# Substitutions in a nanobody directed at a TNase-like protein

The target is a bacterial TNase-like domain-containing protein.

Target sequence: MIGAVIMCLVVAASDADTVRCADGRRVRLAGISALERDGSCNSRPYCPAMRHKQAQPIAARLTLGRTIAFRVVGKSYDRDVGENKALRCALVQSGAAVEWPRYMRRYRLRGCGR

Starting nanobody, numbered sequentially along the chain: QVQLQESGGGLVQAGGSLRLSCAASGHTISNYIVGWFRQAPGKEREFVGAISPSEGPTSYADSVKDRFTISRDNAKNTVYLEMNNLKPEDTAVYYCAAELYEIGILSPNGDTQYWGQGTQVTVSS

Structure prediction before any mutation:
């Protein structure tokens, strides 16, 4: 439900922009994009340089075993789109993901410099 | 500036119930996420469950799901952990921790989180 908060105990971070919660939900991180496993970028021209094999362990270190509050801002297929500014900015600052301007605007998210 | 104090631990028979309290002082915790963690001898501290501000969503570790319930009473500045159908493997020191909802991340070893001192729960067979 958009506007709701979910408390996610992270049990998997399959890539740098999606986590799986202990209750089975998948959360797509709002406003950012990471490269797919095959190196493709859906957010052109806003693509991170960091490949999946480097980005995924960073995302795992930032998320696995942690409980993260996500504000639901949308839905993407079978995933909730969830916002947590501290996590988003940690991933952007690490280079594992980049901000995707269209979705930053759509979800009215503030950039990491503020 | 926030001090947390757990209470309510003790010895209980397997199958029994116990209610822990995490009382906060120094500042209201109504805009904090609050979590419970536990540490058995020789093991790493592990997540038990957490509650968001107000009466918002909860999250639980699989090992305690459906047996433990977290609630909060903002008027008393206190968070509770109600433990039912206790098992010997629930024996541990239980800690509460708090982090601002704006940050919204709790971890078992978070240095920036406020921590209580712990309360012992012992479940005998």
């Amino acid at each position: 439900m958009i506007g709701a908060v979910i408390m996610c105990l992270v049990v998997a971070a399959s890539d740098a922009d999606t986590v799986r919660c202990a209750d089975g939900r998948r959360v797509r991180l709002a406003g950012i994009s990471a490269l797919e496993r095959d190196g493709s970028c859906n957010s052109r021209p806003y693509c991170p340089a960091m490949r999946h094999k480097q980005a995924q362990p960073i995302a795992a270190r930032l998320t696995l075993g942690r409980t993260i509050a996500f504000r639901v801002v949308g839905k993407s297929y079978d995933r909730d789109v969830g916002e947590n500014k501290a996590l988003r900015c940690a991933l952007v600052q690490s280079g594992a993901a980049v901000e995707w301007p269209r979705y930053m605007r759509r979800y009215r998210l503030r950039g990491c410099g503020r | 500036q926030v001090q947390l104090q757990e209470s309510g631990g003790g010895l209980v028979q397997a199958g029994g119930s116990l209610r822990l309290s995490c009382a906060a002082s120094g500042h209201t915790i109504s805009n904090y996420i609050v979590g419970w963690f536990r540490q058995a001898p020789g093991k790493e501290r592990e997540f038990v469950g957490a509650i968001s501000p107000s009466e918002g969503p909860t999250s639980y570790a699989d090992s305690v799901k459906d047996r433990f319930t977290i609630s909060r009473d903002n008027a008393k500045n206190t968070v509770y952990l109600e433990m039912n159908n206790l098992k010997p493997e629930d024996t541990a020191v239980y800690y509460c921790a708090a982090e601002l909802y704006e940050i919204g991340i709790l971890s078992p070893n978070g240095d920036t989180q406020y921590w209580g001192q712990g309360t012992q729960v012992t479940v005998s067979s």

All structures and binding effects are predictions rather than measurements, and they may be mistaken.

## Round 1: L106Y

Predicted affinity after L106Y stands far below that of the starting design. Leu106, in the binder's CDR3, forms a backbone-to-backbone hydrogen bond with target strand residue Thr67, whereas the variant cannot be placed reliably on the target. Tyrosine has the same backbone groups, so its bulkier side chain may disturb the fit of the loop.

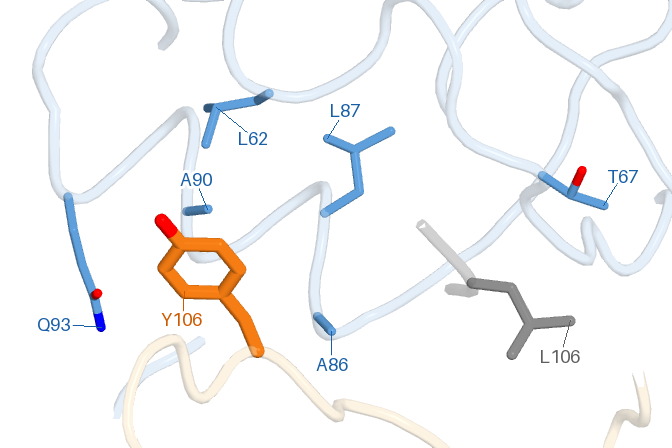
L106Y overlaid on the earlier pose near target Thr67, Ala86 and Leu87, with the old side chain gray, the new one orange and target residues blue. In every panel, a dashed line is a polar contact in that particular model; the text goes by what most predictions agree on, which may be fewer bonds.

## Round 2: S52D+P57S

S52D+P57S is expected to weaken binding sharply. In the starting CDR2, Ser52 rests against target Met7 and Pro57 against target Val5; no dependable complex emerges once both change. A charged aspartate may be poorly suited to this nonpolar patch, although the two effects cannot be separated.

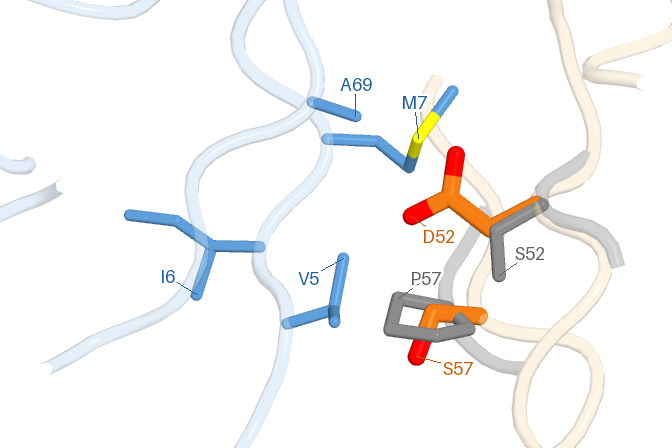
S52D+P57S superimposed on the earlier pose, with target Val5, Ile6, Met7 and Ala69.

## Round 3: P108E

P108E makes the nanobody bind much worse in the prediction. Pro108 of CDR3 only grazes target Gly65, yet the glutamate variant has no well-defined binding position. Because proline restricts the backbone, it may matter more for shaping the preceding loop segment than for its own contact.

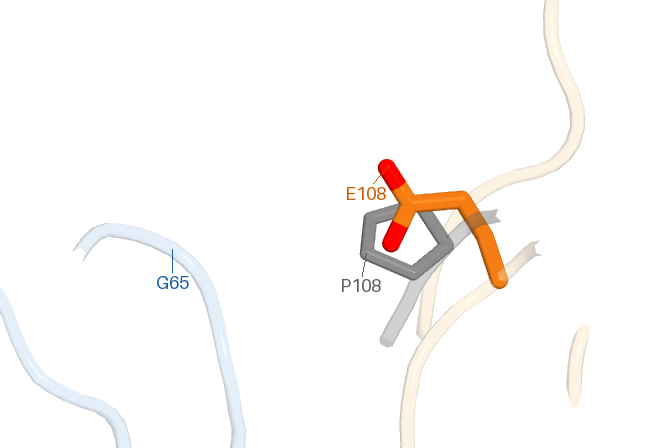
P108E beside target Gly65.

## Round 4: G104R

Against the target, the G104R form is predicted to perform far worse than the starting design. The backbone of CDR3 Gly104 hydrogen-bonds to target Asn84 and to the backbone of target Ala69. With arginine, the placement of the binder becomes uncertain. Such a close approach between chains probably leaves little room for a long, charged side chain.

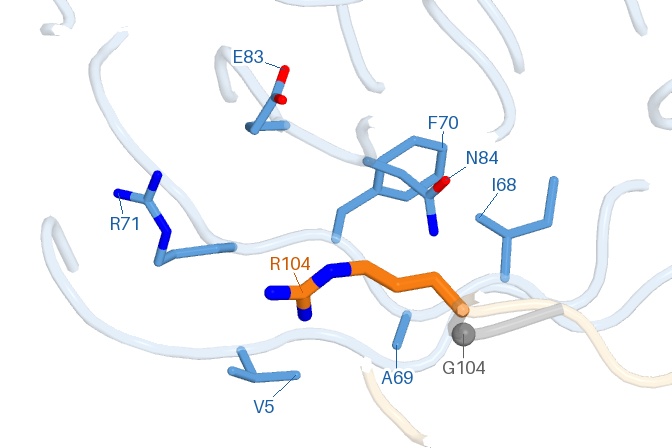
G104R laid onto the earlier pose, near target Ile68, Ala69, Arg71 and Asn84.

## Round 5: A50V

The computed result for A50V is much weaker binding. Ala50 of CDR2 lies just within reach of target Met7 and Thr67, and the variant yields no trustworthy complex. Valine adds nonpolar surface, but its branched side chain may crowd the target or neighboring binder residues.

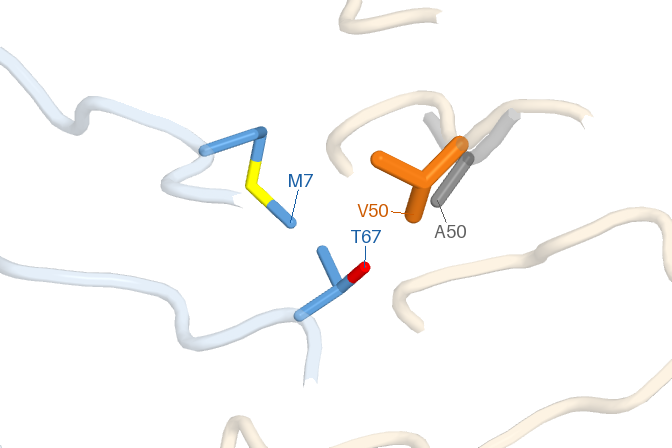
A50V with target Met7 and Thr67.

## Round 6: S107V

Modelled affinity after S107V falls far below that of the starting design. Ser107 of CDR3 lies against target Arg66, while the valine variant lacks a settled position. A small hydroxyl-bearing residue plausibly suits the charged arginine better than a branched hydrocarbon does.

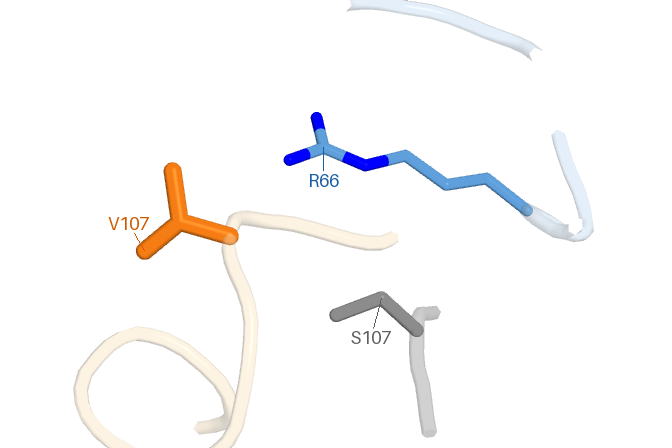
S107V overlaid on the earlier pose beside target Arg66.

## Round 7: G104T

G104T is expected to weaken binding greatly. The hydrogen bonds from binder Gly104 to target Ala69 and Asn84 give way to an arrangement too uncertain to interpret. Threonine is neutral and much smaller than arginine, so the shared result suggests a need for glycine's minimal size or its unusual backbone freedom.

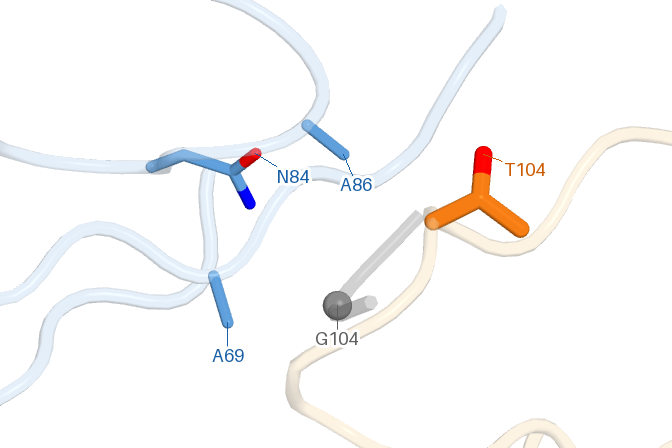
G104T on the earlier pose, with target Ala69, Asn84 and Ala86.

## Round 8: L106S

L106S is predicted to make the nanobody bind far worse. Binder Leu106 pairs with target Thr67 through the main chain, but the serine variant has no reliable bound structure. Since both a larger and a smaller residue fare badly, leucine's shape and nonpolar character may help hold that backbone in place.

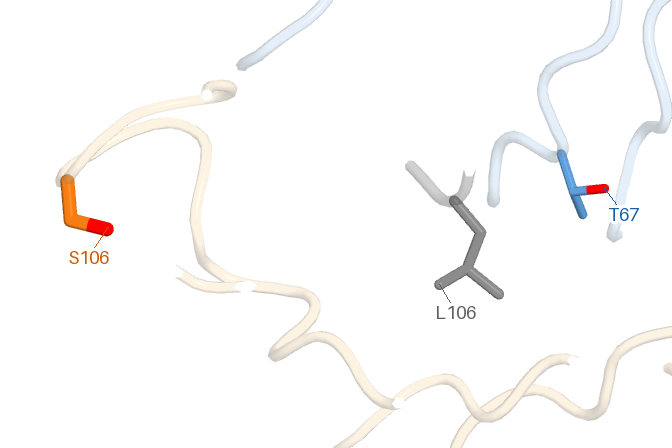
L106S superimposed on the earlier pose next to target Thr67.

## Round 9: P57A

Against the target, the P57A form is predicted to perform better than the starting design. Pro57 of CDR2 sits against target Val5, whereas Ala57 only brushes target Val5 and Met7. These lighter contacts do not explain the gain, though removing the proline ring may let CDR2 settle more favorably. P57A is carried forward in the best design so far.

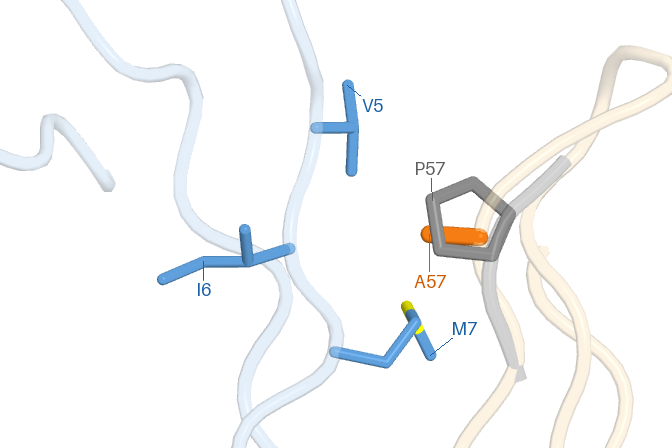
P57A alongside target Val5, Ile6 and Met7.

## Round 10: S52V+L106S

Computed binding for S52V+L106S is much weaker than for the best design so far. Beforehand, binder Ser52 contacts target Met7 and binder Leu106 bonds to the backbone of target Thr67; afterward, no clear binding mode appears. L106S was already damaging alone and could account for the loss, leaving the effect of S52V unknown.

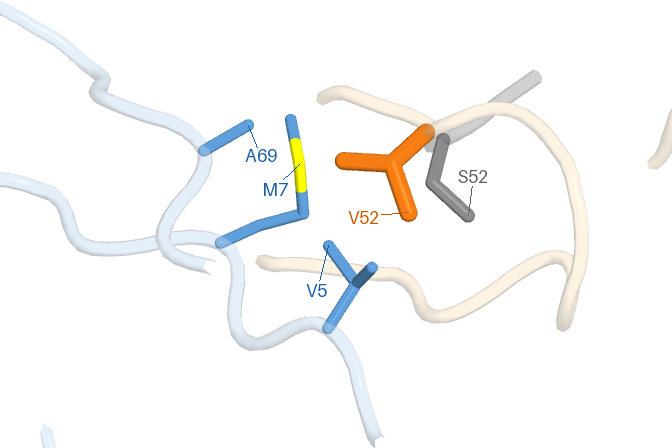
S52V laid onto the earlier pose, with target Val5, Met7 and Ala69.

## Round 11: I51Y+I105T

Predicted affinity after I51Y+I105T stands far below that of the best design so far. Ile51 of CDR2 makes marginal contact with target Met7, and Ile105 of CDR3 nestles against target Arg66 and Ile68. The variant cannot be positioned with confidence. Threonine may give up useful nonpolar packing, or tyrosine may distort CDR2, but neither substitution is tested alone.

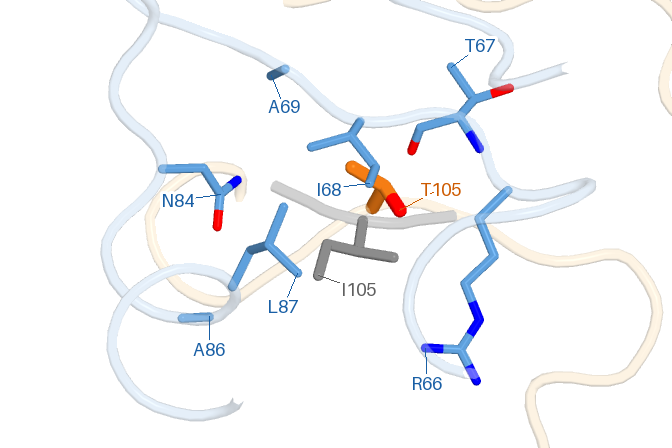
I105T overlaid on the earlier pose, near target Arg66, Ile68, Asn84 and Leu87.

## Round 12: T58V+S107N

T58V+S107N is expected to weaken binding severely. In the best design so far, CDR2 Thr58 skims target Met7, and CDR3 Ser107 hydrogen-bonds to target Arg66. The variant's contacts are unresolved. Asparagine is polar but longer than serine and may not reproduce that bond, although loss of the threonine hydroxyl could also contribute.

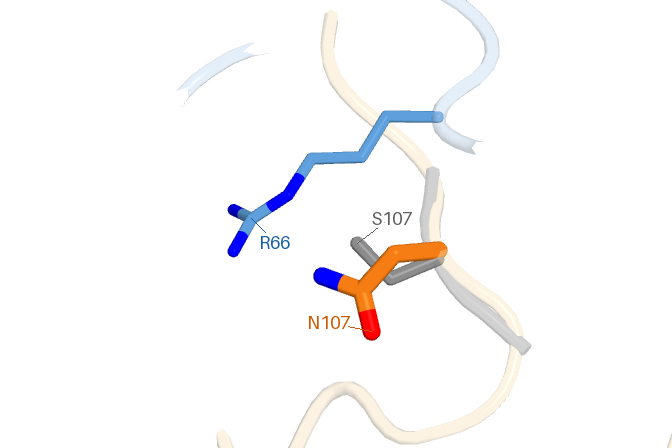
S107N next to target Arg66.

## Round 13: Y101L

Y101L makes the nanobody bind far better in the prediction. Tyr101 of CDR3 presses against target Val5 and Ala69, while Leu101 touches them only lightly. Binder Ser59 also loses its hydrogen bond to the backbone of target Met7, so the contacts alone do not account for the improvement. A smaller aliphatic residue may let CDR3 seat more comfortably on this nonpolar surface. Y101L joins P57A in the best design so far.

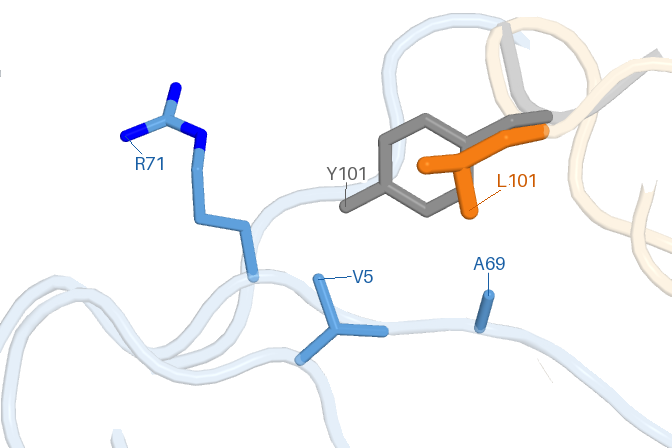
Y101L with target Val5, Ala69 and Arg71.

## Round 14: A57G

Against the target, the A57G form is predicted to perform about on a par with the best design so far. Alanine and glycine at binder position 57 both make only glancing contact with target Val5 and Met7, suggesting that the methyl group contributes little. Ala57 is retained.

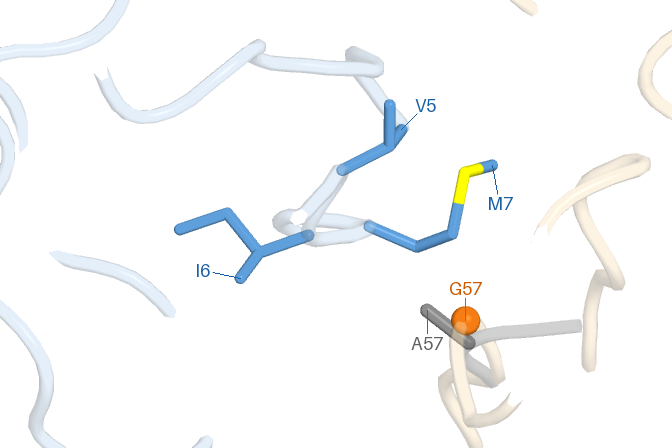
A57G beside target Val5, Ile6 and Met7.

## Round 15: G104Y+S107N

The computed result for G104Y+S107N is much weaker binding. Binder Gly104 bonds to target Ala69 and Asn84, and binder Ser107 leans on target Arg66, but the variant gives no credible complex. The loss is consistent with a lack of room at position 104, though S107N may share the responsibility.

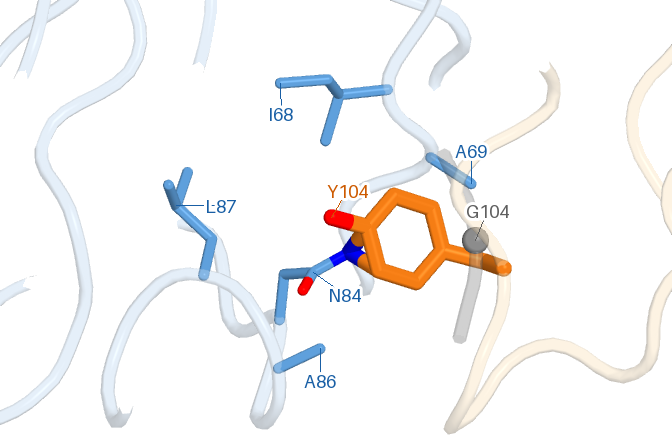
G104Y among target Ile68, Ala69, Asn84, Ala86 and Leu87.

## Round 16: E55G+D111G

Predicted affinity after E55G+D111G stands above that of the best design so far. Neither Glu55 in CDR2 nor Asp111 in CDR3 has a persistent target contact, and neither glycine gains one, so direct contacts offer no explanation. Removing negative charge or freeing the loops might help, but the benefit cannot be assigned to either position. Both substitutions are carried forward.

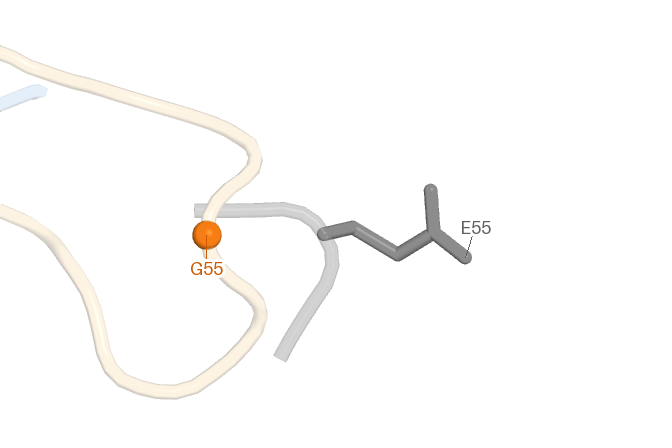
E55G, with no target residue near enough to be drawn.

## Round 17: L106N

L106N is expected to weaken binding greatly. Binder Leu106 still pairs with the backbone of target Thr67, whereas the asparagine variant has no dependable placement. Asparagine is close to leucine in size but polar, which strengthens the inference that this position needs an aliphatic side chain as well as its backbone bond.

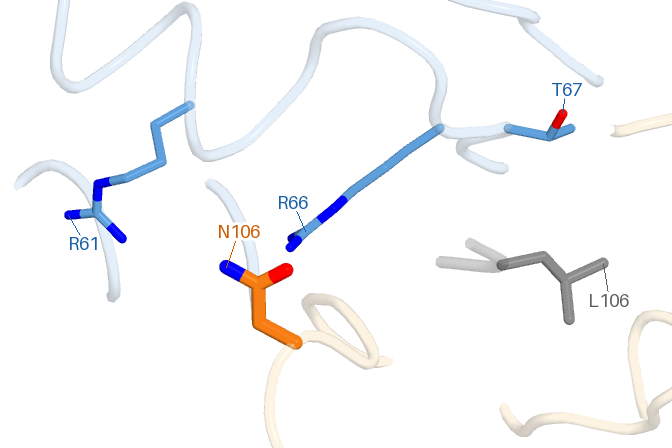
L106N on the earlier pose, with target Arg61, Arg66 and Thr67.

## Round 18: S59Y

S59Y is predicted to make the nanobody bind much worse. Ser59 of CDR2 contacts target Met7. Tyr59 keeps that contact, extends to target Leu9 and Asp23, and hydrogen-bonds to the backbone of target Ala22 and Asp23. Meanwhile, target Met7 gains packing from binder Ala50 and loses it from binder Ser52. The added contacts do not explain the loss; the large ring may shift CDR2 out of a better fit around the methionine.

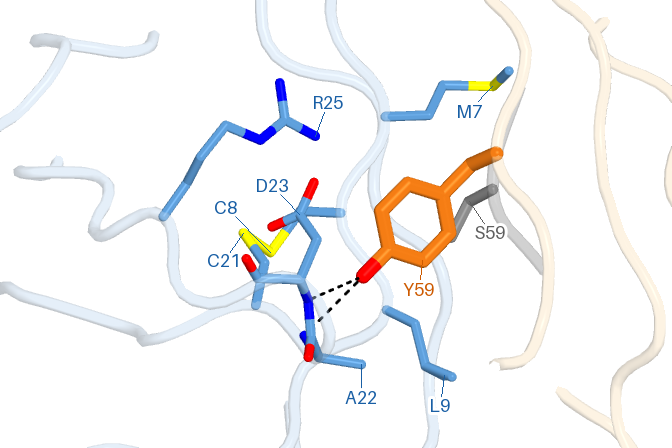
S59Y with target Met7, Leu9, Ala22 and Asp23.

## Round 19: L101V+G104N

Against the target, the L101V+G104N form is predicted to perform far worse than the best design so far. Binder Leu101 lightly contacts target Val5 and Ala69, while binder Gly104 bonds to target Ala69 and Asn84. The variant's bound geometry is uncertain. Earlier results make the loss of glycine the likelier cause, but an effect of L101V is not excluded.

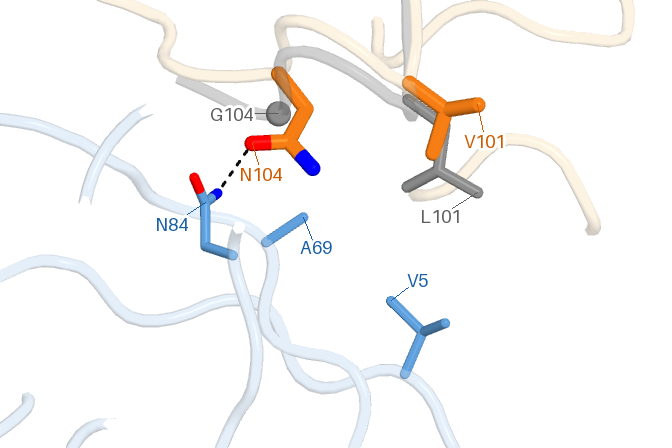
L101V+G104N near target Val5, Ala69 and Asn84.

## The resulting design

The best design overall carries E55G+P57A+Y101L+D111G. It is predicted to bind far better than the starting nanobody, and its interface is modelled with confidence.

Final sequence: QVQLQESGGGLVQAGGSLRLSCAASGHTISNYIVGWFRQAPGKEREFVGAISPSGGATSYADSVKDRFTISRDNAKNTVYLEMNNLKPEDTAVYYCAAELLEIGILSPNGGTQYWGQGTQVTVSS

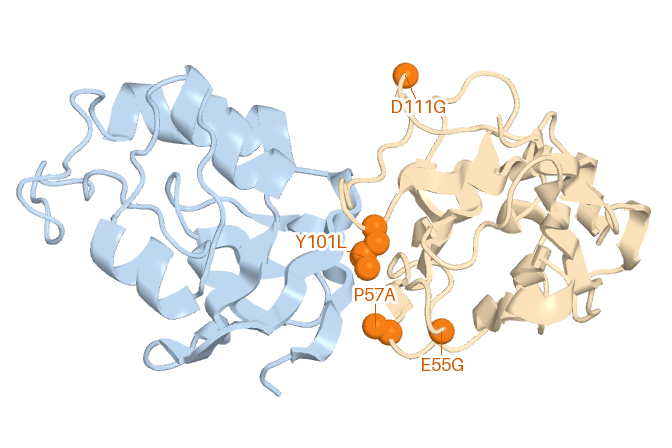
The whole final complex, with the target pale blue, the binder pale orange and side chains that differ from the start as orange spheres.

## What the target wants from a binder

The predictions favor a CDR3 whose residues 103 to 107 lie along the target strand from Arg66 to Ala69. Binder Gly104 and Leu106 pair with the backbone of target Ala69 and Thr67, respectively, and the backbones of binder Ile103 and Gly104 bond to target Asn84. The preferred binder residues are glycine at 104, leucine at 106, a small polar serine at 107 and proline at 108, with Ile105 supplying nonpolar packing.

A second contact area centers on target Met7, which meets binder Ile33, Ser52 and Ser59, while framework Phe47 covers target Leu9 and Thr67. Here the predictions favor small binder residues: alanine at 50, serine at 59, and alanine or glycine at 57. They also favor leucine over tyrosine at 101 and, as a pair, glycines in place of the acidic residues at 55 and 111.

The predictions argue against adding a side chain at binder position 104, placing a polar or aromatic residue at 106, or adding bulk at 50, 59 or 107. They favor preserving the backbone pairing and trimming selected residues around it over simply adding contacts.